The target is a DUF1540 domain-containing protein from unclassified Candidatus Omnitrophota.

Target sequence: MDMKMPAVNQCNADQCAYNSDNQCHAIAITIGDENNPLCDTAFKYSTKGGVPELAGSVGACKVTSCKLNKSLECSSGGIEVKMHSNNPACNTFQTK

Starting antibody Fv, with heavy (H:) and light (L:) chains each numbered sequentially: VH: QVQLQETGGGLVQPGGSMKISCVTSGFTFSKYFMSWVRQSPGKGLEWVAEIAMKRNGGTTYYAPSVKGRFTVSRDDSQNMVYLQMNNLRAEDTGIYYCAQVNLPQPALPYWGQGTTVTVSS VL: DIVLTQTPLTLPVSPGQRATISCRASQSLLLFRINYLNWYQQKPGQPPKLLVHAASKLHSGVPARFSGSGSGTDFTLTIHPVEPEDFATYYCQQHYEPPWTFGGGTKLEIK

Backbone model:
């Protein structure tokens, strides 16, 4: 059985502890602050973490208003996360 | 029960050196960042230095007032964090605390009792 | 460096009353929906004790009479009702950007 989580292709939240070189290195992220299409995994710290050899993936999506949300999972081929003010938004979000 | 205990403080002349230590117990030391914070009547609470987990490369951070003079290190096999203080100045006088750093919402939840460093002619 | 300004410097209150302590940051401490502002209590001869992290989240074991509020640059620690054991000095601390700095303290005194 071949299960693939969508990749986080880019993330410009460069103050996030998981972000190096505009790439997410968390093994998996959760998208959704309740129903808002925001990365719920991000936090600020001076030391970078995650797994530098891996590109981050979407482990869960709580945003039921997104067209690409299938059973609380992202069905996209990959996402982009962009800062909107102080919020790391899923820029791949599409309203139903 | 989380415990932290600093040792090694005392009187030192300006320009001198001193190494202080912090022994810890009651938590998995290797999984935590550790900080040094000092306190003096004139300057209040002042963060001094921090050291990351060895899994994160053991990266060290310093306040500008001590950078180049102080070195923080850790020994995970002994649950110890150290602060080597060189070229000491009168303004370095104070009580030095070691503290556990909590993430991902950063804070200093556990502190030792402190050790006093006095830099005086 | 981020400067934290606490007011008042000294706050006389009677037990049973409400105490309100202010901390103002020289820049916003909000990012990723987290306010990187903590509150500590310190009694003479003791290290600081964490009360509140992320502006409003009580540390384990802290009594519910303590609460933190605010966002961005303006933060408040509230104690209601004040108990005799609460007479101490209170510090805010930013954990947003190194060097992590503390406020100058507010001494809560019996009126």
């Amino acid at each position: 059985m071949d299960m693939k989580m969508p990749a986080v292709n880019q993330c410009n939240a460069d103050q996030c502890a998981y972000n190096s070189d505009n790439q997410c290195h968390a093994i998996a992220i959760t998208i959704g602050d309740e129903n808002n299409p925001l990365c719920d995994t991000a936090f600020k710290y001076s030391t970078k973490g995650g797994v530098p050899e891996l590109a981050g993936s979407v482990g869960a999506c709580k945003v039921t208003s997104c067209k690409l949300n299938k059973s609380l999972e992202c069905s996209s081929g990959g996402i982009e996360v962009k800062m909107h003010s102080n919020n790391p938004a899923c820029n791949t979000f599409q309203t139903k | 029960q989380v415990q932290l205990q600093e040792t090694g403080g005392g009187l030192v002349q300006p320009g001198g050196s001193m190494k202080i230590s912090c022994v810890t117990s009651g938590f998995t030391f290797s999984k935590y960042f550790m900080s040094w914070v000092r306190q003096s009547p004139g300057k209040g609470l002042e963060w001094v230095a921090e050291i990351a987990m060895k899994r994160n490369g053991g990266t060290t951070y310093y306040a500008p007032s001590v950078k180049g003079r102080f070195t923080v290190s850790r020994d995970d096999s002994q649950n110890m964090v150290y602060l080597q203080m060189n070229n000491l100045r009168a303004e370095d006088t104070g009580i030095y605390y070691c503290a556990q750093v909590n993430l991902p919402q950063p804070a200093l939840p556990y502190w030792g009792q402190g050790t006093t460093v006095t830099v005086s002619s | 460096d981020i400067v934290l300004t606490q007011t008042p410097l000294t706050l006389p209150v009677s037990p049973g009353q409400r105490a309100t302590i202010s901390c103002r940051a020289s820049q916003s401490l909000l990012l990723f929906r987290i306010n990187y502002l903590n509150w500590y209590q310190q009694k003479p001869g003791q290290p600081p004790k964490l009360l509140v992290h992320a502006a409003s989240k009580l540390h384990s074991g802290v009594p519910a009479r303590f609460s933190g509020s605010g966002s961005g640059t303006d933060f408040t620690l509230t104690i209601h009702p004040v108990e005799p054991e609460d007479f101490a000095t209170y510090y805010c601390q930013q954990h947003y950007e190194p060097p992590w700095t503390f406020g100058g303290g507010t001494k809560l005194e019996i009126k």

All structures here were predicted, and every statement about binding rests on computed assessments of their interfaces rather than on measurement.

## Candidate 1: L:His95

Phenylalanine in place of L:His95 gave a far poorer predicted binder than the baseline, the starting antibody. This CDR-L3 histidine had only grazed the target's Tyr45, yet the variant had no reliable docked structure. So faint a contact does not explain the loss.

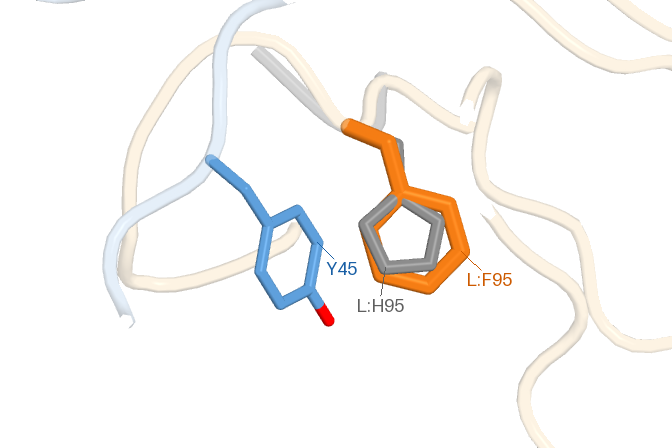
Phenylalanine in place of L:His95 near Tyr45, overlaid on the baseline pose, with the old side chain gray, the new one orange and the target blue. Only one of the repeated predictions is pictured each time, with dashes for its possible hydrogen bonds; the text follows the consensus of the predictions, so the two can differ.

## Candidate 2: H:Val101

Aspartate in place of H:Val101, in CDR-H3, was predicted to be highly damaging. The valine lay just within reach of Tyr45, and with aspartate no binding position could be assigned confidently. A charge may be costly in this hydrophobic spot.

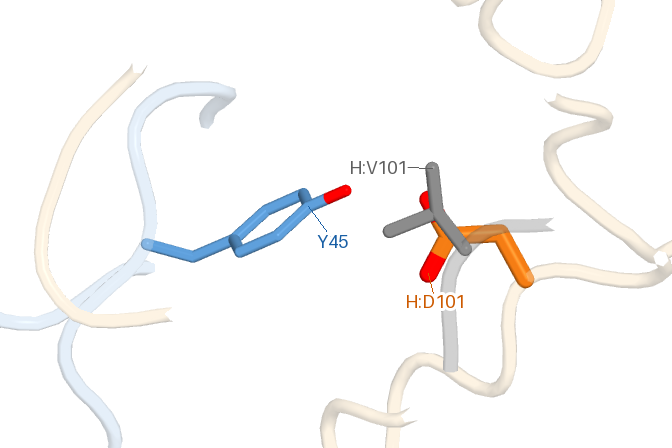
Aspartate in place of H:Val101, beside the target's Tyr45.

## Candidate 3: L:Arg33

With phenylalanine in place of L:Arg33, the antibody was predicted to bind much more weakly. This CDR-L1 arginine had formed salt bridges with the target's Asp33 and Asp40, hydrogen-bonded to the Cys39 backbone and rested against Leu38. An uncharged ring cannot replace those polar bonds, which may be why docking became uncertain.

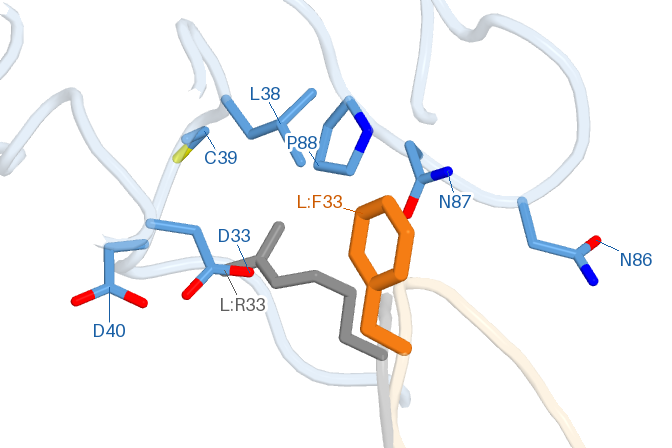
Phenylalanine in place of L:Arg33, overlaid on the baseline pose near Asp33, Leu38, Cys39 and Asp40.

## Candidate 4: L:Arg33

Glycine in place of L:Arg33 was predicted to destabilize the complex severely. Again no dependable pose emerged. Since a bulky ring and no side chain at all fared alike, the likely common cause was losing the positive charge facing the aspartates.

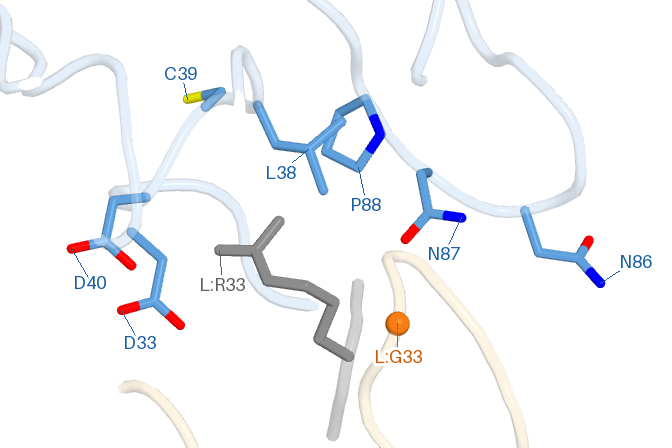
Glycine in place of L:Arg33, with the target's Asp33, Leu38, Cys39 and Asp40.

## Candidate 5: L:His95

Tyrosine in place of L:His95 made a much poorer predicted binder. As with phenylalanine, the antibody could not be placed convincingly. The space near Tyr45 may be too tight for a larger ring, or the histidine may support the loop's shape.

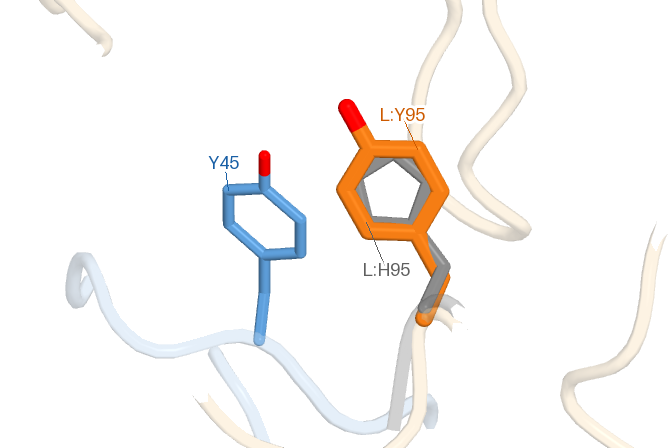
Tyrosine in place of L:His95, overlaid on the baseline pose near Tyr45.

## Candidate 6: H:Leu103, L:Phe32, L:Arg33 and L:Tyr36

This candidate combined glutamine in place of H:Leu103, isoleucine in place of L:Phe32, tyrosine in place of L:Arg33 and tryptophan in place of L:Tyr36. The set was predicted to be severely damaging.

In the baseline, H:Leu103 lay against Tyr45, and L:Tyr36 hydrogen-bonded to the Lys44 backbone. L:Phe32 covered a broad patch including Ala42, Phe43, Met83 and Pro88, and made a backbone bond with Asn86. The variant had no trustworthy pose. Losing the arginine could have sufficed, but the edits cannot be separated.

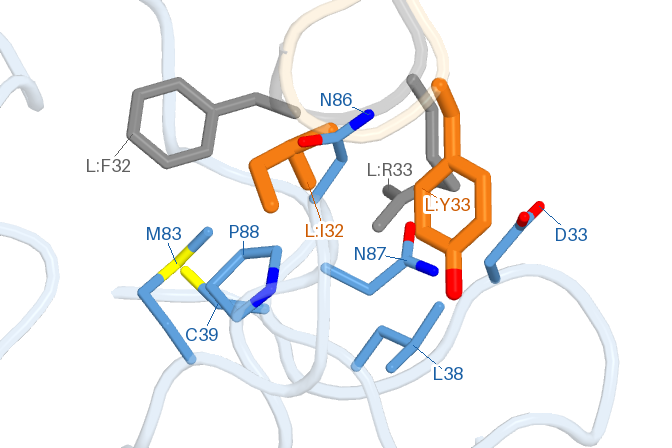
Isoleucine in place of L:Phe32 and tyrosine in place of L:Arg33, overlaid on the baseline pose near Asp33, Leu38, Met83 and Asn86.

## Candidate 7: H:Phe33, H:Pro104, H:Gln105 and L:Leu31

Leucine in place of H:Phe33, tyrosine in place of H:Pro104, proline in place of H:Gln105 and tryptophan in place of L:Leu31 together gave a better predicted binder. It became the baseline.

L:Leu31 had touched Gln15, Lys44 and Asn86. The larger tryptophan hydrogen-bonded to Gln15 and spread over Cys16, Ala42, Phe43, Lys44 and Met83, while neighbouring L:Phe32 picked up Asp33, Leu38 and Asn87. H:Leu33 kept the contacts with Tyr45 and Thr47, H:Tyr104 kept Phe43, and position H:105 still had no consistent partner. H:Tyr61 lost its backbone bonds to Ser46 and Thr47. Broader CDR-L1 coverage plausibly helped, though no edit can be credited from this candidate alone.

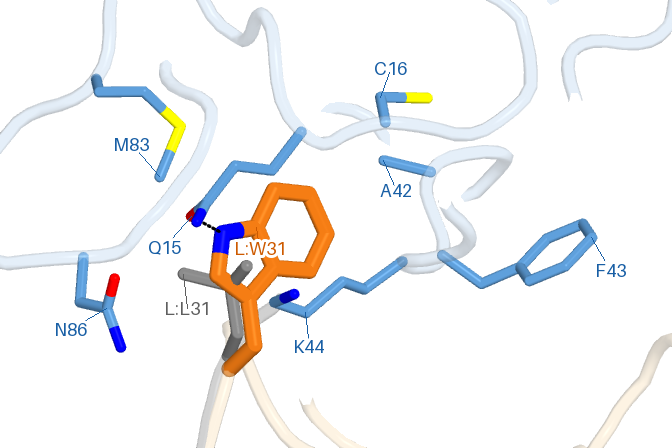
Tryptophan in place of L:Leu31, among Gln15, Cys16, Ala42, Phe43, Lys44 and Met83.

## Candidate 8: H:Leu103

Isoleucine in place of H:Leu103 was predicted to stabilize the complex and was carried forward. Leucine had met only Tyr45, whereas isoleucine also reached Phe43, and H:Tyr61 made a hydrogen bond to Thr47. The differently shaped hydrophobic side chain may have fitted this aromatic surface better, though the added contacts need not have been the cause.

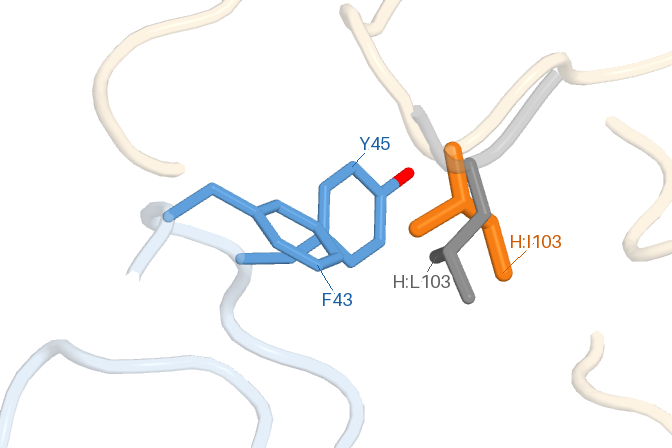
Isoleucine in place of H:Leu103, with the target's Phe43 and Tyr45.

## Candidate 9: L:Tyr36

Phenylalanine in place of L:Tyr36 was predicted to weaken binding sharply. The ring still lay against Lys44, but without its hydroxyl the bond to that residue's backbone disappeared. The H:Glu50 bond to Tyr45 and the H:Asn56 bond to the Lys48 backbone went too, despite a new one from L:Tyr96 to Asn86. The hydroxyl probably held this target loop in register.

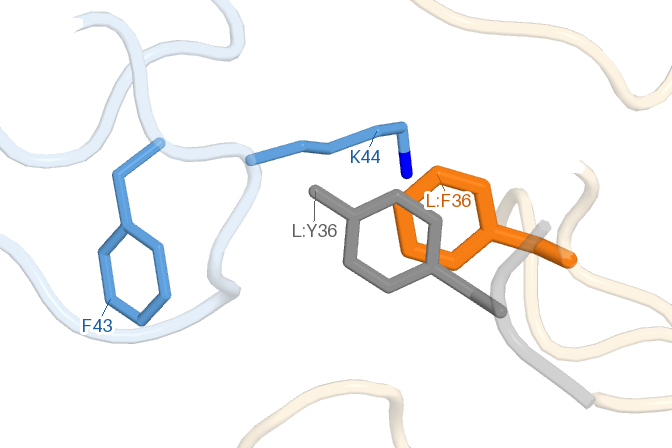
Phenylalanine in place of L:Tyr36, with the target's Phe43 and Lys44.

## Candidate 10: L:Trp31

A far poorer predicted binder resulted from threonine in place of L:Trp31. Threonine touched Lys44 and bonded to the Asn86 backbone, but gave up the Gln15 hydrogen bond and most of the tryptophan's coverage. L:Phe32 took over Gln15, Cys16 and Ala42, apparently without compensating. This patch seems to favor a large ring.

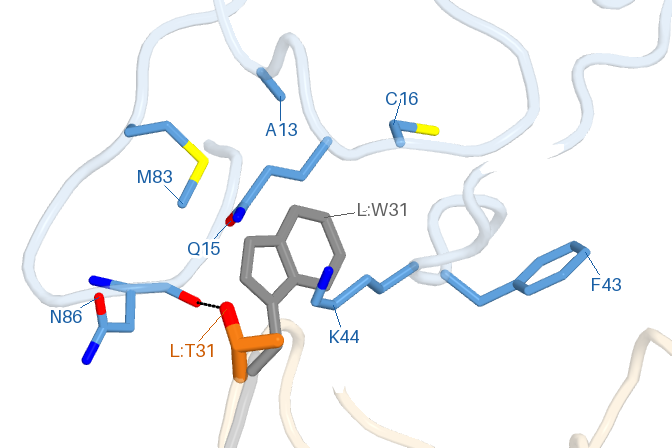
Threonine in place of L:Trp31, near Gln15, Cys16, Lys44, Met83 and Asn86.

## Candidate 11: H:Tyr104, L:Trp31, L:Arg33 and L:Tyr96

Glycine in place of H:Tyr104, tyrosine in place of L:Trp31, leucine in place of L:Arg33 and aspartate in place of L:Tyr96 were jointly predicted to destabilize the complex greatly. They removed the side chains lying on Phe43, bonding to Gln15, pairing with the aspartates and flanking Lys44, respectively. Docking was unresolved. No single edit can be blamed, though the arginine was once more among the losses.

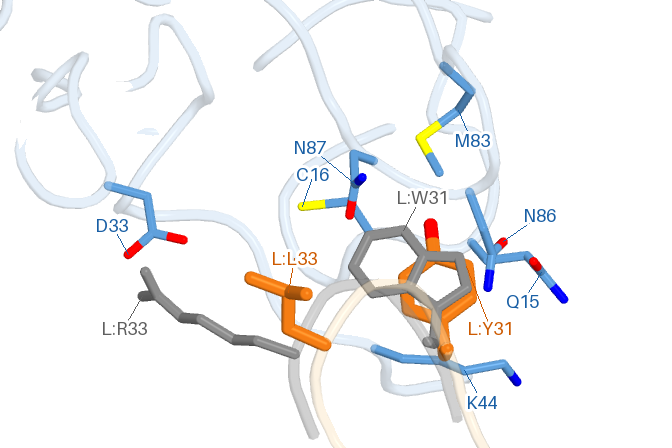
Tyrosine in place of L:Trp31 and leucine in place of L:Arg33, overlaid on the baseline pose near Gln15, Asp33, Lys44 and Met83.

## Candidate 12: L:Tyr36

With glycine in place of L:Tyr36, the antibody was predicted to bind far more weakly. Both the hydrogen bond and the packing at Lys44 vanished, and H:Ile103 lost touch with Phe43. Together with the phenylalanine result, this suggests that the site needs a hydrogen-bond donor held at tyrosine's reach.

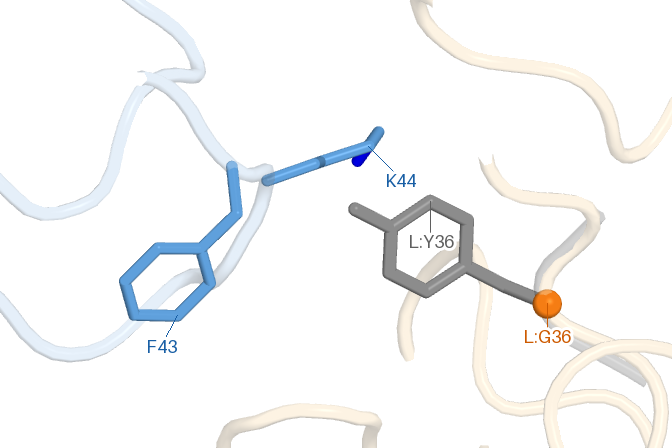
Glycine in place of L:Tyr36, with the target's Phe43 and Lys44.

## Candidate 13: L:Glu97

Glutamine in place of L:Glu97, in CDR-L3, was predicted to be tolerated, with essentially no change, and the baseline stayed. Both side chains merely brushed Lys44, so the negative charge probably contributed little. L:His95 came to rest against Tyr45 without evident benefit.

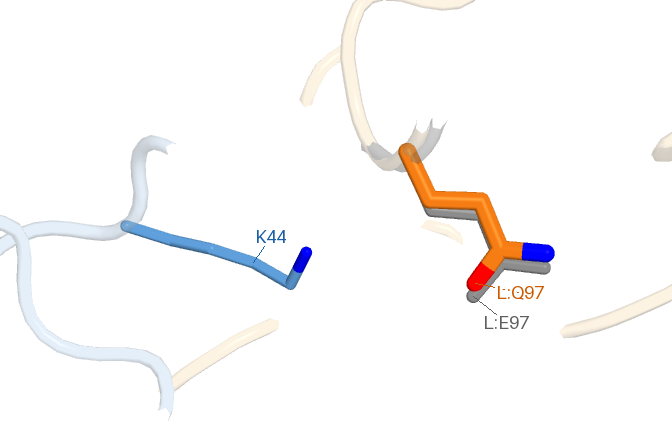
Glutamine in place of L:Glu97, near the target's Lys44.

## Candidate 14: H:Tyr104

Proline in place of H:Tyr104 restored the starting residue and gave a poorer predicted binder. Both residues contacted Phe43, so the contacts alone do not explain the difference. Tyrosine may offer a better aromatic surface or a more suitable CDR-H3 conformation.

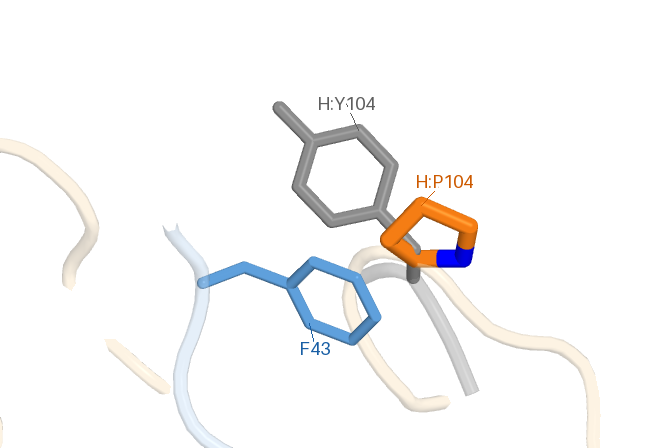
Proline in place of H:Tyr104, beside the target's Phe43.

## Candidate 15: H:Ile103

Methionine in place of H:Ile103 was predicted to be advantageous, and this candidate became the baseline. Methionine kept Tyr45 but dropped Phe43, while L:His95 closed in on Tyr45. Reaching Phe43 from here was evidently dispensable. The flexible, unbranched chain may settle better against Tyr45, although the contacts do not establish why it did better.

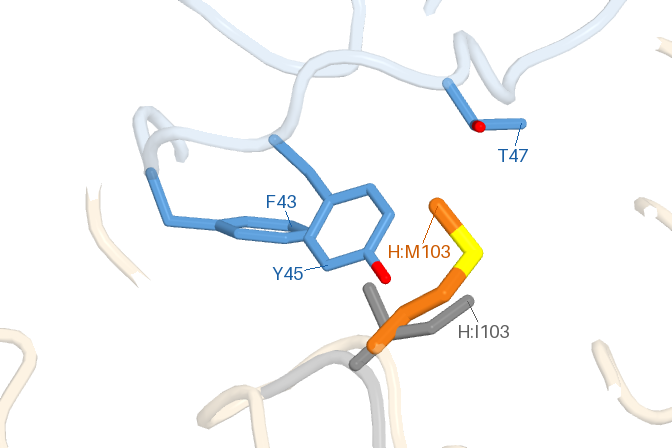
Methionine in place of H:Ile103, with the target's Phe43, Tyr45 and Thr47.

## Candidate 16: H:Pro106

Leucine in place of H:Pro106 was predicted to be very damaging. The proline had sat against Tyr45, and the variant yielded no credible bound arrangement. Leucine is also hydrophobic, so its bulk or the loss of proline's backbone constraint on CDR-H3 was the likelier problem.

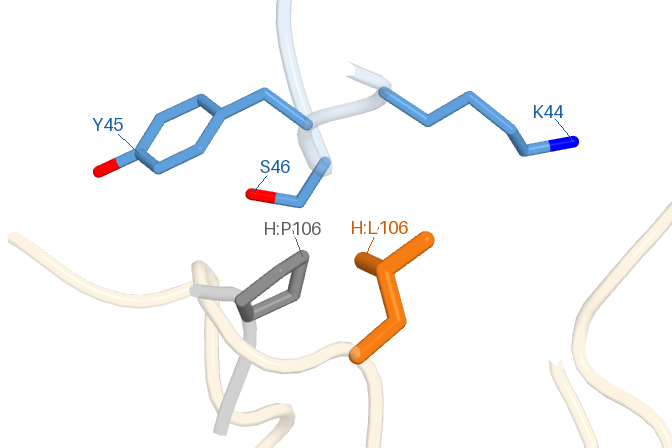
Leucine in place of H:Pro106, near Lys44, Tyr45 and Ser46.

## What the target favors

Candidate 15 was the best design overall, a far better predicted binder than the start, with a confidently modelled interface. It carried H:Leu33, H:Met103, H:Tyr104, H:Pro105 and L:Trp31.

Final sequence: VH: QVQLQETGGGLVQPGGSMKISCVTSGFTFSKYLMSWVRQSPGKGLEWVAEIAMKRNGGTTYYAPSVKGRFTVSRDDSQNMVYLQMNNLRAEDTGIYYCAQVNMYPPALPYWGQGTTVTVSS VL: DIVLTQTPLTLPVSPGQRATISCRASQSLLWFRINYLNWYQQKPGQPPKLLVHAASKLHSGVPARFSGSGSGTDFTLTIHPVEPEDFATYYCQQHYEPPWTFGGGTKLEIK

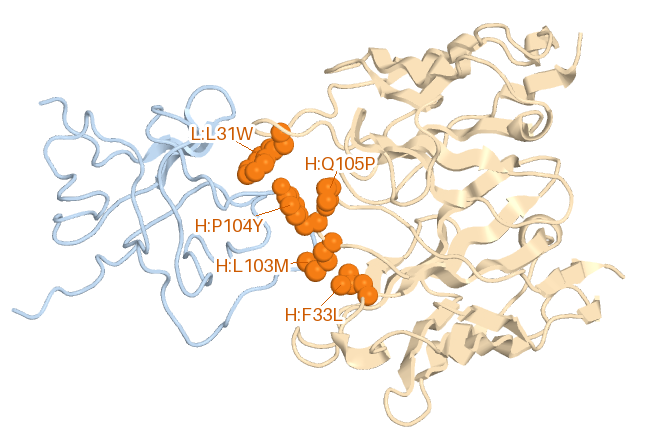
The final complex, with the target pale blue, the antibody pale orange and side chains that differ from the start shown as orange spheres.

The predictions favor a binder that grips the target loop from Phe43 to Tyr45. At Tyr45 they favor close, mostly hydrophobic packing, with methionine at H:103 and proline at H:106, alongside a hydrogen bond from H:Glu50. Phe43 is better served by tyrosine than proline at H:104, and the Lys44 backbone calls for the hydroxyl of L:Tyr36.

Beside that loop, the predictions favor tryptophan at L:31 across the patch from Gln15 to Met83, with L:Phe32 next to it, and arginine at L:33 facing Asp33 and Asp40. They argue against removing that charge, shrinking L:Trp31, dropping the L:Tyr36 hydroxyl or putting leucine at H:106. Larger rings at L:His95 and aspartate at H:Val101 are also disfavored, so slight contact with the target does not make a position safe to edit.